Editing a nanobody against an antibiotic biosynthesis monooxygenase

Our target was an antibiotic biosynthesis monooxygenase from Rhodospirillaceae, possibly a single domain of it: MFVAMNRFKVLADQAPAFEAIWRGREGRLGRQPGFLSFHLLRGPAAEGHVLYVSHACWRTEADFEAWAHSEAFAAAHRNGGQTRALLSEGPQFEGFTVVLTEGEDGSA

Our starting binder was this nanobody: EVQLAESGGGLVEPGGSLRLSCAASGRTISNYSVGWGRQAPGKQRELVATISRKGKPHYVDSVKGRFTISRDNAKNTVYLQMNSLKPEDTAVYYCNAAQLDDAWLQYLSWGQGTQVTVSS

The site was largely helical, with strand residues such as target F93 alongside. The nanobody's CDR2 loop lay against target E61, A62 and E65, its S33 and N96 hydrogen-bonded to target H69, and its CDR3 loop reached target F64, F73 and F93. Numbering runs sequentially along each chain, without an antibody scheme.

The structures were all computed, so take every effect on binding as a prediction rather than a measurement. Each step edited the running best, initially the starting design, and only improvements were carried forward.

The first step, H58Y/D101L, was flagged for a predicted loss of affinity. Binder H58 in CDR2 had rested against target E61 and A62, and binder D101 in CDR3 against target F93. The variant could not be placed reliably, and neither edit could be blamed alone.

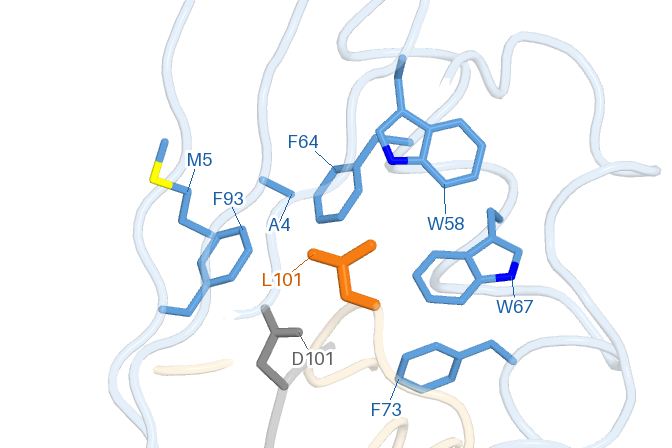
D101L is laid onto the earlier pose, with the old side chain gray, the new one orange, and target residues including F64, W67 and F93 blue. Throughout, dashed lines are the polar contacts of just the one model drawn; the description keeps to bonds found in a majority of the models.

A103L, in CDR3, was expected to leave binding about as it was. The alanine had touched target T83, whereas the leucine met target N6 and F73 and made a backbone hydrogen bond to target H77. Binder W104 also picked up target G80. The rearranged contacts brought no clear advantage, so the starting design stayed.

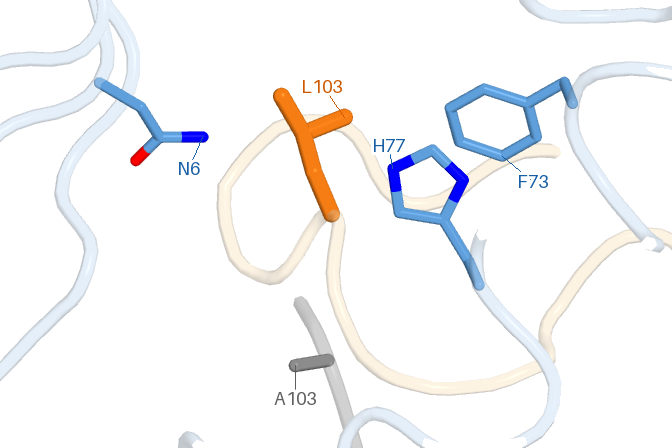
A103L is shown near target N6, F73 and H77, with the old binder laid onto the new pose.

Carrying R53S/L100I, the modelled complex appeared about as stable as the running best. In CDR2, serine gave up the arginine's packing and hydrogen bond with target F93. In CDR3, isoleucine kept target F64 and F93 but traded F73 for A68. Elsewhere, binder R45 lost its salt bridge to target E71, while new contacts with target H69 and F73 perhaps compensated. Neither edit was kept.

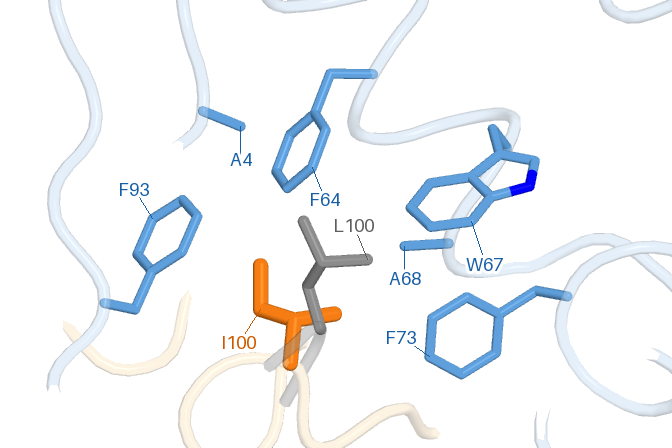
L100I is shown among target F64, A68, F73 and F93.

For the A98Y/D101S variant, the predicted strength of binding shrank. These CDR3 residues had touched target A68 and F93, respectively, and no dependable pose emerged afterward. Tyrosine may have been too large for the alanine's place, though losing the aspartate could also have mattered.

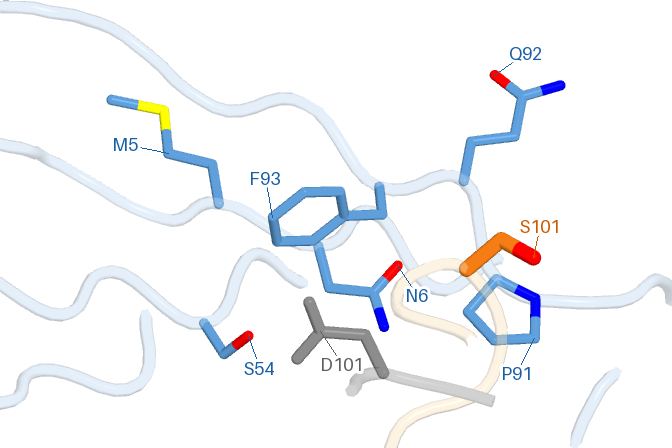
D101S is laid onto the earlier pose near target N6, P91, Q92 and F93.

If T50R/K56H went ahead, the prediction was that the running best would remain the better binder. In CDR2, T50 had nestled against target E65 and H69, and binder K56 had formed a salt bridge with target E61. The variant's placement was uncertain, but a mostly uncharged histidine would be a poor substitute in that bridge.

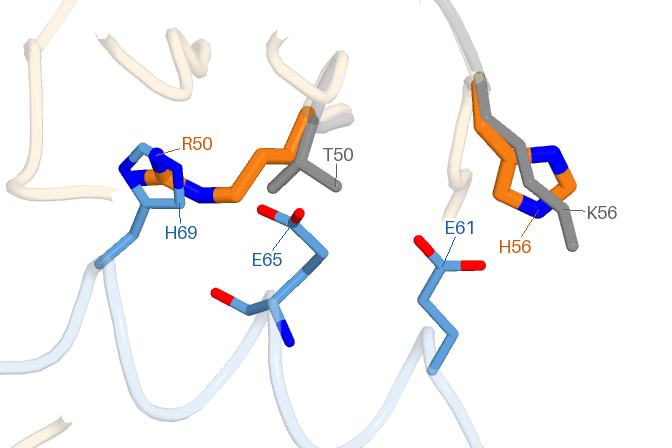
T50R/K56H is laid onto the earlier pose beside target E61, E65 and H69.

T50S/L100D drew a flag for a computed drop in affinity. Binder L100 had sat among target F64, F73 and F93, an unwelcoming place for a charged aspartate, while serine removed a methyl group near target E65 and H69. The charge seemed the likelier problem, but there was no trustworthy structure to confirm it.

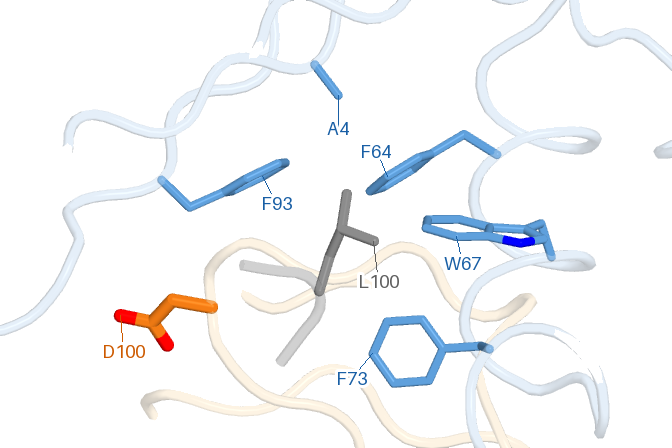
L100D is laid onto the earlier pose among target F64, W67, F73 and F93.

G35A/Q106G was expected to improve binding, and it became the running best. In CDR1, glycine had only grazed target H69, and alanine now packed against it, plausibly filling a small gap. In CDR3, glutamine had made no lasting contact, and its glycine replacement just brushed target F73. The edits shared the credit for a gain that came despite binder R45 losing target E71 and binder T50 losing target H69.

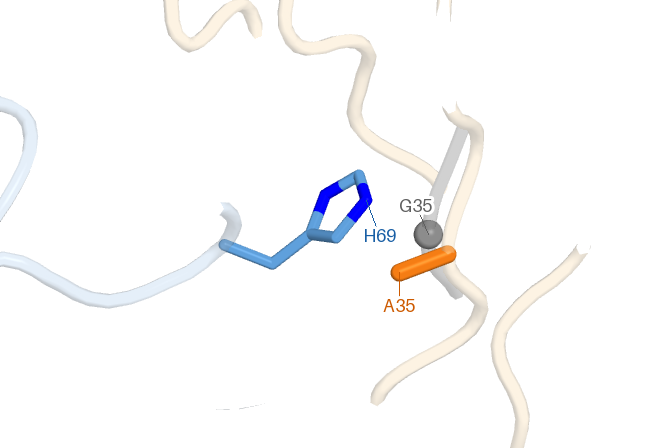
G35A is shown beside target H69.

With D101I, the modelled complex appeared less stable than the new running best. The aspartate had touched target Q92 and F93, but isoleucine kept only F93, and neighbouring binder L100 lost a backbone hydrogen bond to target N6. So a greasier side chain did not help, even beside an aromatic ring. The aspartate may have supported the loop's shape.

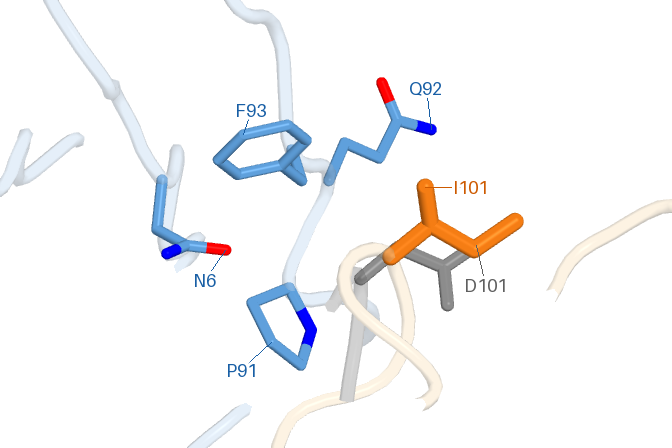
D101I is shown with target N6, P91, Q92 and F93.

For H58M/W104I, computed binding strength fell sharply. The edits removed the binder's histidine ring from target E61 and A62, and its CDR3 tryptophan from target G80. Without a credible new pose, the contacts could not tell us which loss mattered more.

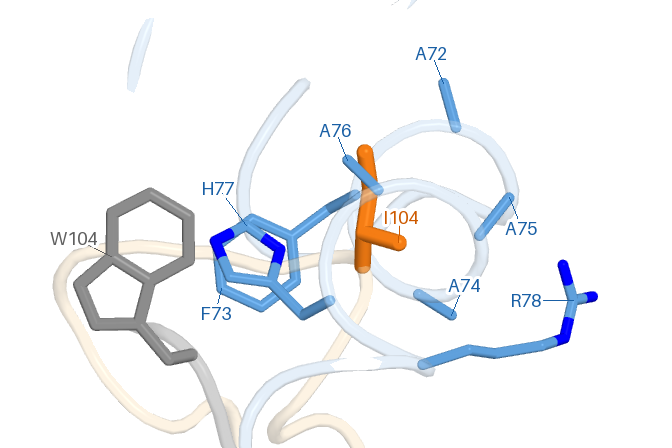
W104I is laid onto the earlier pose near target F73, A74 and H77.

Had L100S gone ahead, the running best would have been the better binder by a wide predicted margin. Here a single edit put a small, polar serine where leucine had engaged target F64, F73 and F93, and the nanobody no longer found a convincing position. That suggested the leucine was a hydrophobic anchor, consistent with the earlier isoleucine and aspartate variants.

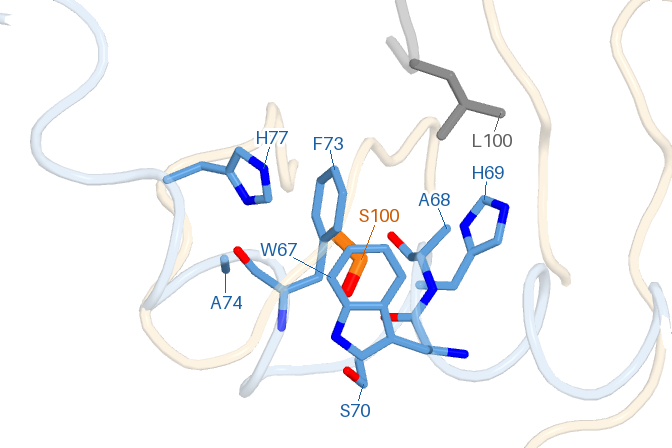
L100S is laid onto the earlier pose near target W67, A68 and F73.

The flag on H58A/D101Q was for a large predicted loss of affinity. Alanine cut away the ring that had met target E61 and A62, and glutamine replaced the aspartate beside target Q92 and F93. The new contacts were unresolved. Each H58 replacement had now fared badly, though always in company with another edit.

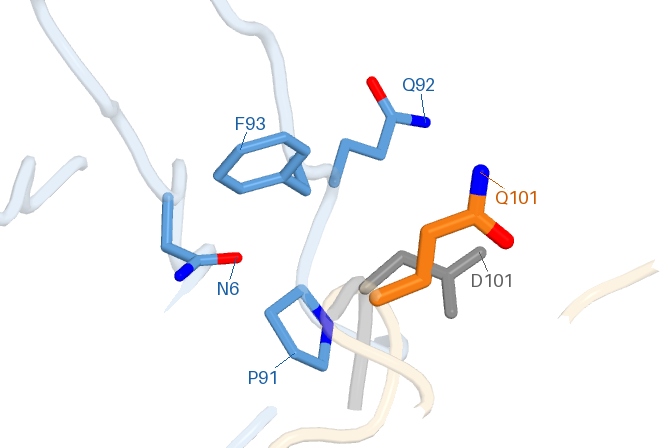
D101Q is shown with target N6, P91, Q92 and F93.

Q99R/W104V, both in CDR3, was expected to strengthen binding, and the pair joined the running best. Arginine skimmed target F73, where glutamine had held no steady contact, and valine leaned on target R84, whereas tryptophan had met G80. Binder A98 also gained target F73, and binder L100 gained target W67. The loop may have settled more closely onto the aromatic patch, though we could not credit either edit alone.

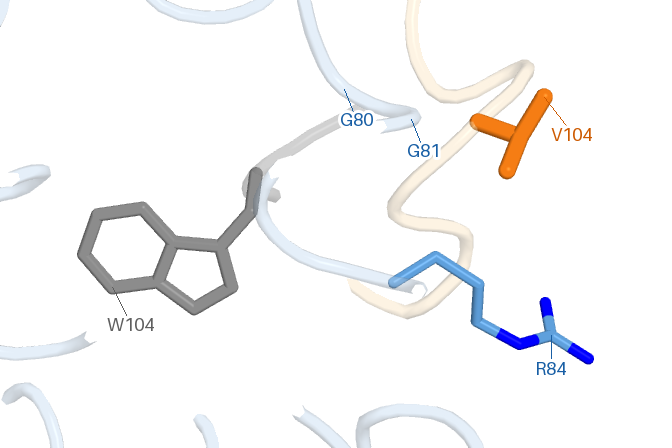
W104V is shown near target G80, G81 and R84, with the old binder laid onto the new pose.

Carrying R53L/Y107L, the computed complex looked less stable than the running best. Binder R53 had made only glancing contact with target F93, but Y107 in CDR3 had lain against target F73 and A74. Neither leucine held a contact. Binder A98 also lost target A68 and F73, and binder L100 lost target W67, suggesting a wider loosening of CDR3.

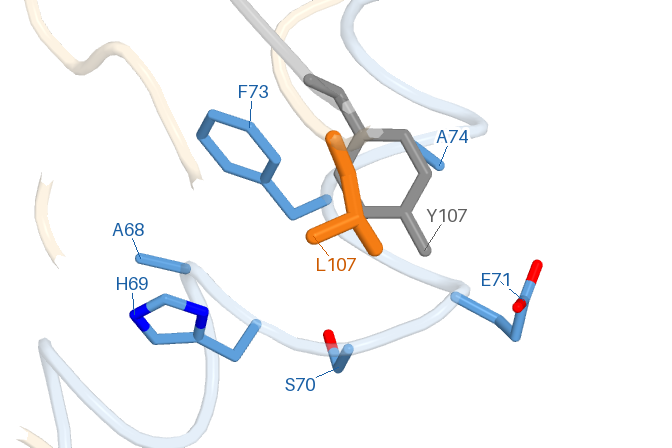
Y107L is shown near target A68, H69, F73 and A74.

For the S33H/D101F variant, predicted binding strength shrank greatly. Binder S33 in CDR1 had hydrogen-bonded to target E65 and H69, and binder D101 had touched target Q92 and F93. No reliable arrangement emerged with rings at both positions. Crowding or lost hydrogen bonds could have been responsible.

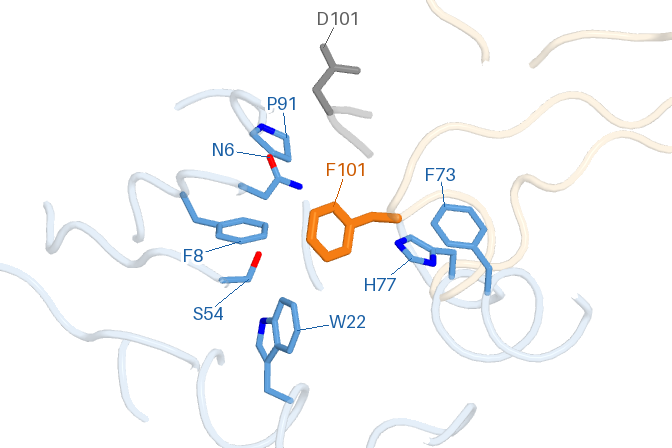
D101F is laid onto the earlier pose near target N6, F8, F73 and P91.

If S33L/Y107W went ahead, the running best was expected to be by far the better binder. Leucine lacked the hydroxyl that serine had offered target E65 and H69, and tryptophan needed more room than the tyrosine against target F73 and A74. Either might explain why this variant's pose was so uncertain.

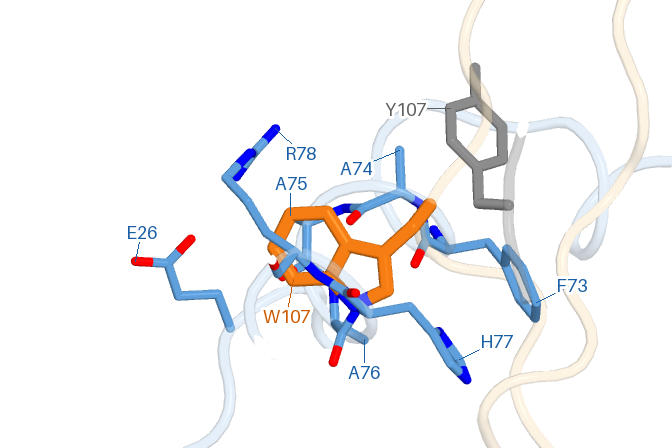
Y107W is laid onto the earlier pose near target F73, A74 and H77.

A35L/R99K was flagged for a steep fall in modelled affinity. Binder A35 had fitted against target H69, while binder R99 had scarcely reached target F73. Since lysine preserved the charge, an oversized leucine was a reasonable suspect, but the paired edits and the lack of a settled structure left that open.

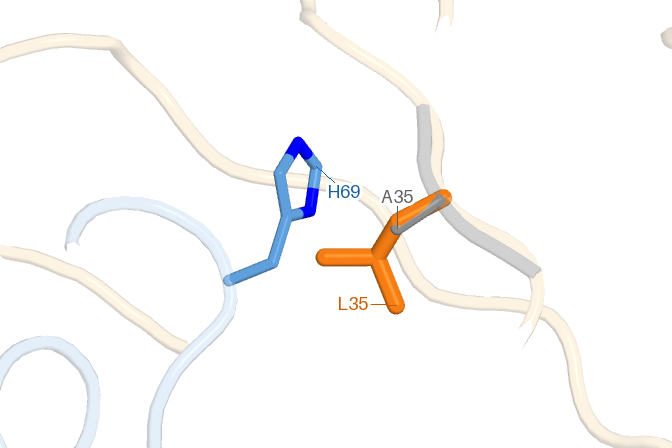
A35L is laid onto the earlier pose beside target H69.

A97P/R99Y was expected to weaken binding severely. These CDR3 positions had only lightly touched target H69 and F73, so their contacts explained little, and the variant had no dependable placement. Proline, which restricts the backbone, may have distorted the base of the loop.

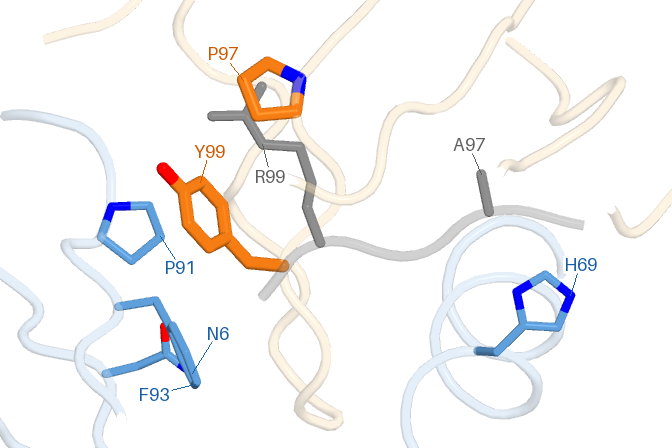
A97P/R99Y is shown with target N6, H69, P91 and F93.

Carrying A103L, the modelled complex appeared more stable than the running best, and the edit was kept. The alanine had by now rested on target R84, and leucine spread across target G80, T83, R84 and P91, although binder D101 lost target Q92. Recall that this same edit had made little difference earlier. The intervening edits may have repositioned CDR3 so that the longer side chain found a useful surface.

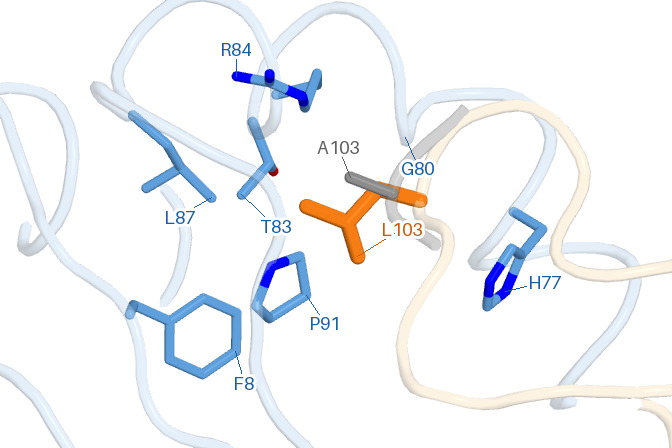
A103L is shown among target G80, T83, R84, L87 and P91.

The overall best design carried G35A/Q99R/A103L/W104V/Q106G, had a confidently modelled interface, and was predicted to bind far better than the start: EVQLAESGGGLVEPGGSLRLSCAASGRTISNYSVAWGRQAPGKQRELVATISRKGKPHYVDSVKGRFTISRDNAKNTVYLQMNSLKPEDTAVYYCNAARLDDLVLGYLSWGQGTQVTVSS

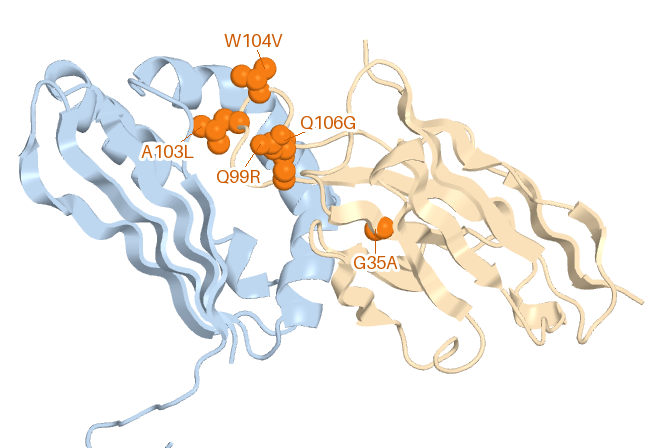
The whole final complex is shown with the target pale blue, the binder pale orange, and side chains that differ from the start as orange spheres.

So what did this target want from a binder? The predictions favored a hydrophobic anchor at binder L100, against target F64, W67, F73 and F93, with the binder's small A98 and aromatic Y107 nearby. They also favored aliphatic side chains at binder 103 and 104, around target R84. Leucine at 103 helped only once the binder carried A35, R99, V104 and G106.

Around target H69, the favored design used compact residues, with binder S33 and N96 supplying hydrogen bonds and binder A35 and T50 supplying packing. At target E61, it retained the positive charge of binder K56 and the ring of binder H58.

The clearest things to avoid, each shown by a single edit, were a small polar residue at binder 100 and a hydrophobic replacement for binder D101. More tentatively, because those edits came in pairs, the predictions argued against bulky residues at binder 33, 35, 50 and 98, proline at 97, and replacing binder K56, H58 or Y107.